The binder covers a patch of the copper chaperone CopZ from Chloroflexota. On one side, a histidine-bearing loop leads into an acidic stretch at the start of a helix. On the other, a glycine-rich helix with an exposed aspartate lies beside a strand.

Target sequence: MNSKSLTQLSLPVHGMSCTGCAAHVEKAISQLPGVSQVKVDLKAEVANITYDPHQVDLLEFQHAISQVGYKVPTAEITLTVKGMSCLSCSSHVGGALGDLTGVLQANVNLDKGTAQVTYVPELVSSLHMEEAVREAGYQASAAEQAALPSEHNANQVTEKTETAHGEKFTWRFKSLLKRS

The starting design is a 68-residue minibinder with two helices: LEERIERVEKRNRRMRFFLRNMFQQRIKELKKKGKSKKIIKKLKKILRRILKILYRIMLRIIKIIKLL

All structures and binding outcomes here are computed, not measured. Each round alters the current lead, the best design so far.

## Round 1: R14N, Y55K, L59T

With R14N, Y55K and L59T, the binder scores far below the starting design. Originally, its R14 rests on target G95 and forms a salt bridge with D99, while its Y55 lies against target H54 and hydrogen-bonds to Q55. Binder L59 only grazes target N2. The variant has no reliable placement on the target. Losing the charge pair or the aromatic ring could be responsible.

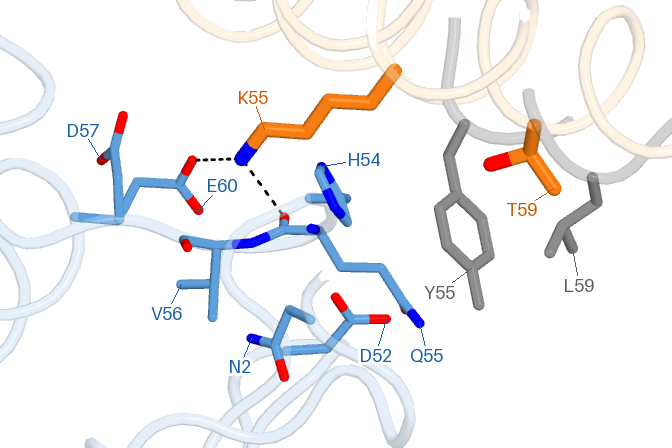
Y55K and L59T near target N2, H54 and Q55, with old side chains in gray, new ones in orange and target residues in blue. The close-ups each come from a single predicted structure, whose polar contacts are dashed; some don't hold up in repeat predictions, and the text doesn't count them.

## Round 2: R13M, R16L

Predicted affinity decreases sharply with R13M and R16L. In the current lead, R13 sits against target P53 and hydrogen-bonds to H54. Binder R16 bonds to the backbone of target Q55 and pairs with acidic D57 and E60. Methionine and leucine offer bulk but cannot replace these polar interactions, which may explain why no clear binding mode emerges.

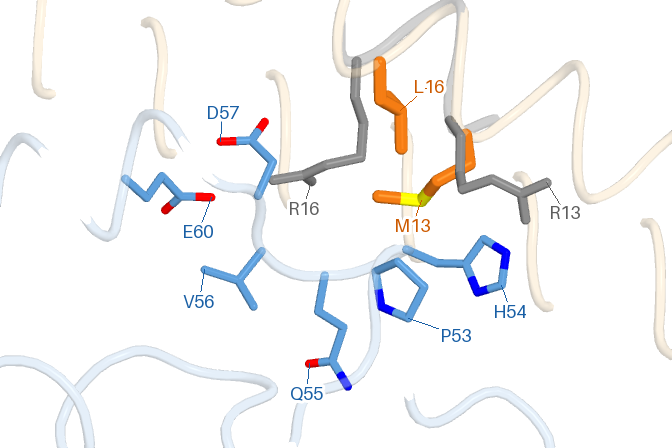
R13M and R16L laid onto the earlier pose, beside target P53, H54, Q55, D57 and E60.

## Round 3: F18N, Q25E, R60K

The variant carrying F18N, Q25E and R60K is predicted to bind worse. Binder F18 covers target S91, G94 and G95, whereas asparagine hardly reaches S91. Glycines leave a flat surface that a large nonpolar side chain can cover, so lost packing is a plausible cause. However, binder residue 25 also loses its hydrogen bond to target N107, and binder Q24 slips off target Q105. Binder position 60 makes no lasting contact.

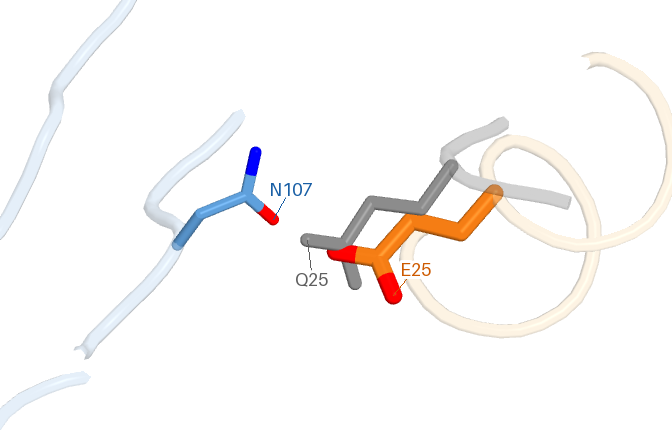
Q25E next to target N107.

## Round 4: R4L, Q25E

Together, R4L and Q25E have a roughly neutral predicted effect and are not kept. Binder position 4 is off the interface, and E25 now preserves the hydrogen bond to target N107, although binder E9 loses its bond to target S5. Tolerance of Q25E here suggests that F18N is the likelier problem in round 3.

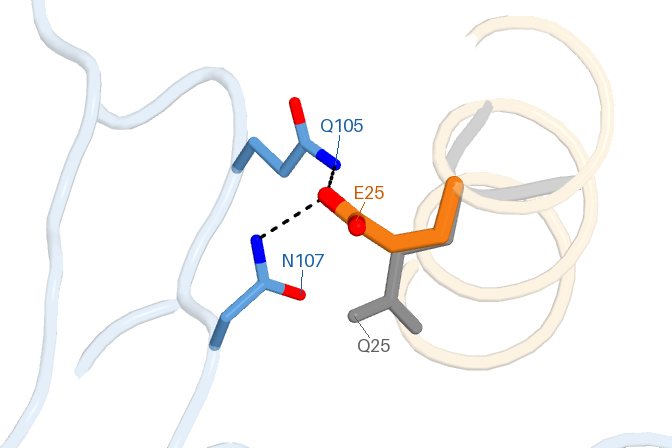
Q25E beside target Q105 and N107, with the old binder laid onto the new pose.

## Round 5: R14E, Y55F

Combining R14E and Y55F has a strongly negative predicted effect, and the complex becomes uncertain. Glutamate would face target D99 with a like charge, turning attraction into repulsion. Phenylalanine keeps the ring of binder Y55 but lacks the hydroxyl for bonding to target Q55. Either change could contribute.

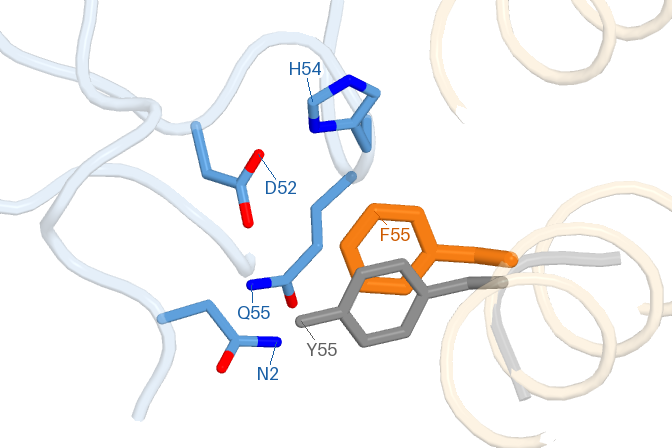
Y55F laid onto the earlier pose, near target D52, H54 and Q55.

## Round 6: K10R, R14E

With K10R and R14E, the design is predicted to bind far worse. It finds no dependable position, even with binder Y55 intact. K10R conserves the charge of a residue that only brushes target D99, so suspicion falls on the charge reversal at binder position 14.

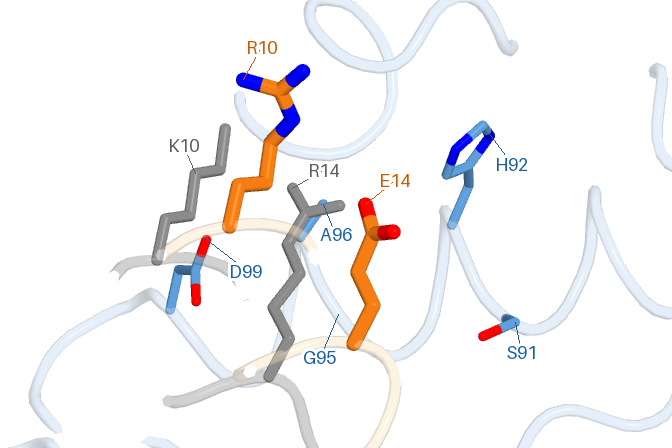
K10R and R14E facing target G95, A96 and D99.

## Round 7: R14S, R20K

The pair R14S and R20K scores far below the current lead, still the starting design. Binder R20 normally lies across target D57, L59 and E60, forming salt bridges with the acids. Lysine keeps the charge but lacks arginine's broad hydrogen-bonding head, while serine at 14 cannot form a salt bridge with target D99. The variant cannot be placed reliably, but earlier replacements of R14 fare similarly, so the cost of R20K itself is unknown.

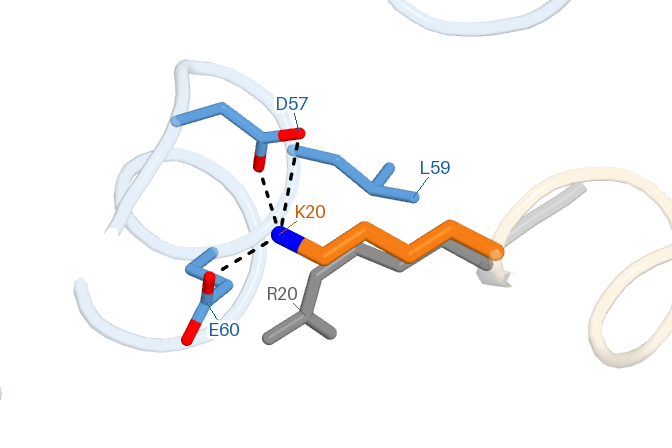
R20K beside target D57, L59 and E60.

## Round 8: F18M, Q24E, M58R

Predicted affinity increases with F18M, Q24E and M58R, and all three are carried forward. Binder M18 keeps only target G94 from the patch that phenylalanine covered. Binder E24 stays on target L59 but leaves Q105, and binder R58 leans on target H54 as methionine did.

Elsewhere, binder R14 gains a hydrogen bond to the backbone of target G95, and binder R16 now touches target V56. The helix may be seated more favorably, though no single change can take the credit.

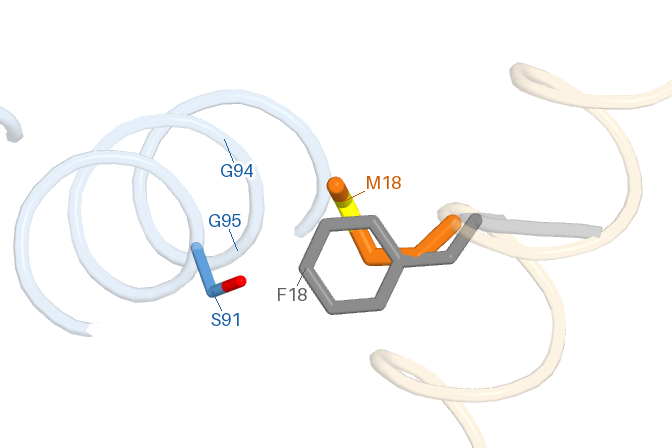
F18M over target S91, G94 and G95.

## Round 9: K66R, L68Q

Adding K66R and L68Q gives a design that scores above the current lead and replaces it. Binder residue 66 trades a faint contact with target M1 for one with N2, and residue 68 stays clear of the interface. Binder R20 loses its packing against target D57 but retains the salt bridge. These contacts do not explain the gain.

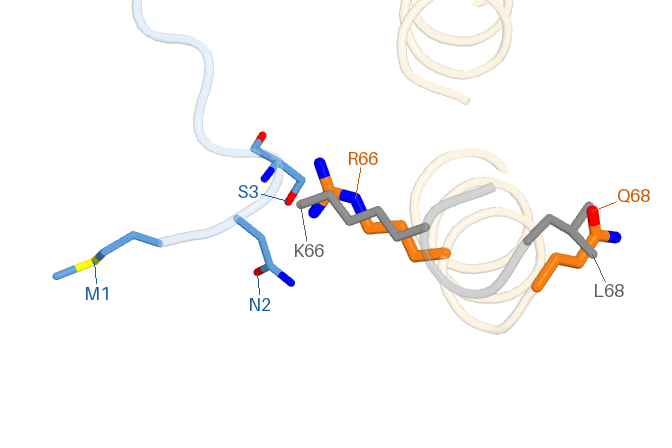
K66R and L68Q with target M1, N2 and S3.

## Round 10: E24Q, L59I

For E24Q with L59I, the predicted effect is large and negative. The restored glutamine touches target Q105 as well as target L59, and binder Q25 gains a hydrogen bond to target N107. The binder's own residue 59 has no stable contact in either form. Nothing here accounts for the drop, a reminder that added contacts need not improve a prediction.

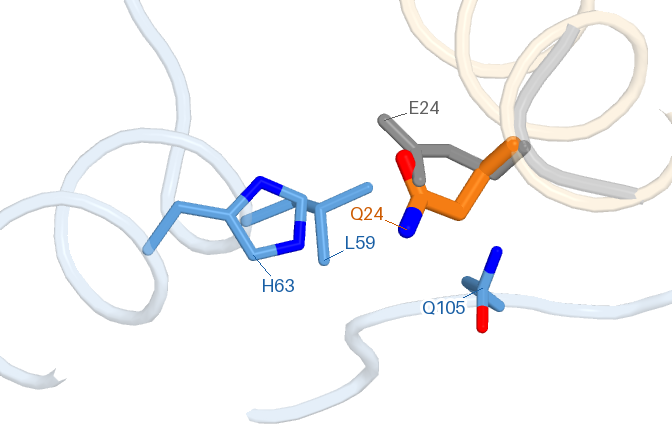
E24Q among target L59, H63 and Q105.

## Round 11: M18Q, R20E

Introducing M18Q and R20E decreases predicted affinity steeply and leaves the binding mode unresolved. Glutamate at binder position 20 would put a negative charge beside target D57 and E60, where arginine forms salt bridges. Repulsion is a likely cause, though a polar amide in place of methionine over target G94 may add to it.

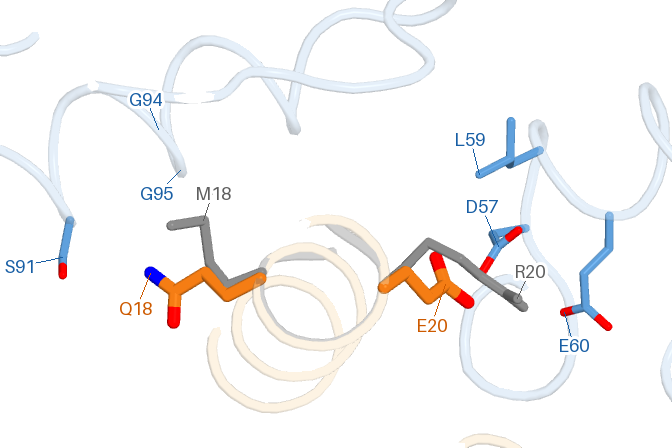
M18Q and R20E laid onto the earlier pose, with target D57, L59, E60 and G94.

## Round 12: K42R, I46R, L59K

The design with K42R, I46R and L59K scores about level with the current lead, which stays. None of these binder positions holds a contact with the target before or after, which probably explains why even swapping nonpolar residues for charged ones matters little.

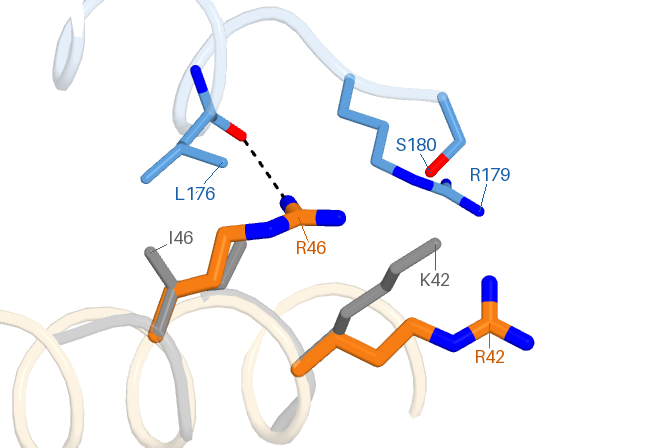
K42R and I46R with target L176, R179 and S180, the old binder laid onto the new pose.

## Round 13: R13E, K28I, Y55E

After R13E, K28I and Y55E, the binder is predicted to bind much worse, with no trustworthy placement. In the current lead, R13 and Y55 flank the target's P53, H54 and Q55, while binder K28 is outside the interface. Glutamates offer less packing surface and bring negative charge toward a loop containing target D52 and D57. Both effects could hurt.

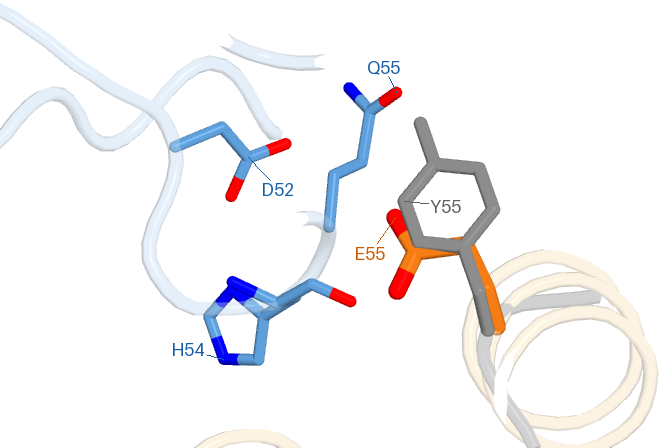
Y55E laid onto the earlier pose, beside target D52, H54 and Q55.

## Round 14: L1P, N12F

The predicted effect of L1P and N12F is positive, making this variant the current lead. Binder position 1 has no regular partner on the target. Binder N12 rests against target H54, yet the larger phenylalanine only skims it. The contacts leave the improvement unexplained, and either change could be its source.

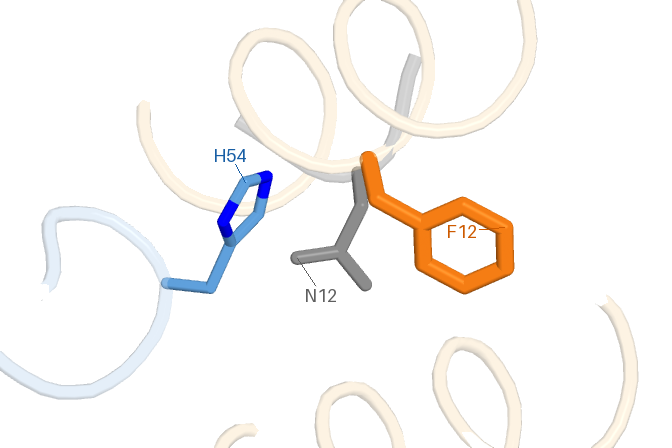
N12F next to target H54.

## Round 15: F12A, Q25N

Predicted affinity is essentially unchanged with F12A and Q25N, so neither is adopted. Alanine grazes target H54 much as phenylalanine does, suggesting that the ring is no anchor. Binder N25 gains a hydrogen bond to target N107, and binder R16 one to the backbone of target H54. Binder F17 reaches target L104, while binder M18 leaves target G94. These shifts may offset one another.

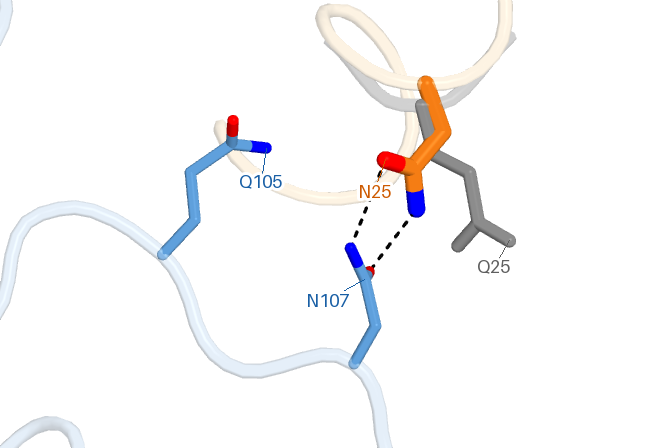
Q25N near target Q105 and N107.

## Round 16: E9Q, R20S

The combination of E9Q and R20S scores far below the current lead and yields no convincing complex. Binder E9 lies against target H54 and shares a backbone hydrogen bond with it, which glutamine could plausibly preserve. Serine at 20 is short and uncharged, so lost salt bridges to target D57 and E60 are the likelier cause.

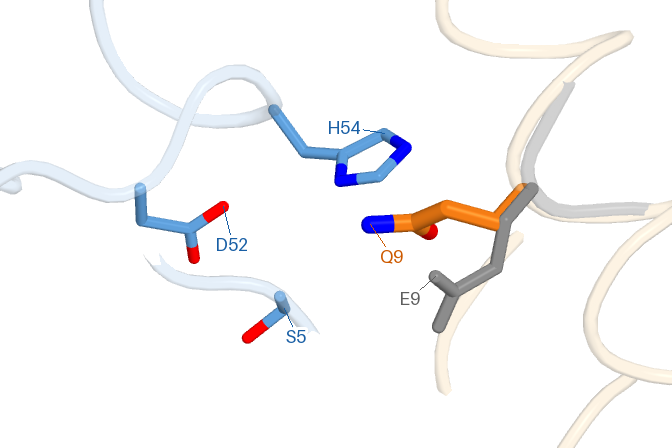
E9Q laid onto the earlier pose, near target S5, D52 and H54.

## The resulting design

The best design comes from round 14. It carries L1P, N12F, F18M, Q24E, M58R, K66R and L68Q, has a confidently modelled interface, and is predicted to bind far better than the start.

Final sequence: PEERIERVEKRFRRMRFMLRNMFEQRIKELKKKGKSKKIIKKLKKILRRILKILYRIRLRIIKIIRLQ

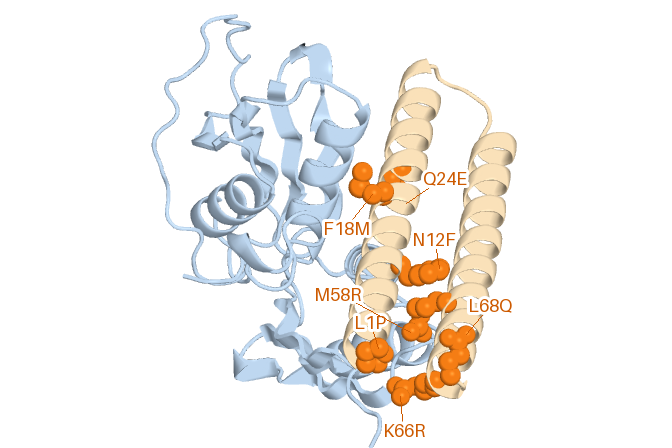
The whole final complex, with the target in pale blue, the binder in pale orange and side chains that differ from the start as orange spheres.

## What this target wants

The predictions favor arginines on the binder's first helix facing the target's acids: R14 against target D99, and R16 and R20 against target D57 and E60. Around target H54, they favor long or aromatic side chains, supplied by binder R13, Y55 and R58, with E9 alongside. Every variant replacing binder R13, R14, R16, R20 or Y55 scores far lower, although none of these is changed alone.

Across the patch, binder F17 lies on target G98, V103, Q105 and A106, and binder N21 hydrogen-bonds to the A106 backbone. Neither is varied, so the case for a ring and an amide there rests on the modelled structure. Binder position 18 appears to suit a sizeable nonpolar residue over target G94. Glutamate at binder position 24, beside target L59, accompanies the best predictions for unclear reasons, while binder positions 12 and 25 seem more permissive.

The predictions argue against shortening or neutralizing the interface arginines, and against acidic side chains facing target D57, E60, D99 or the H54 loop.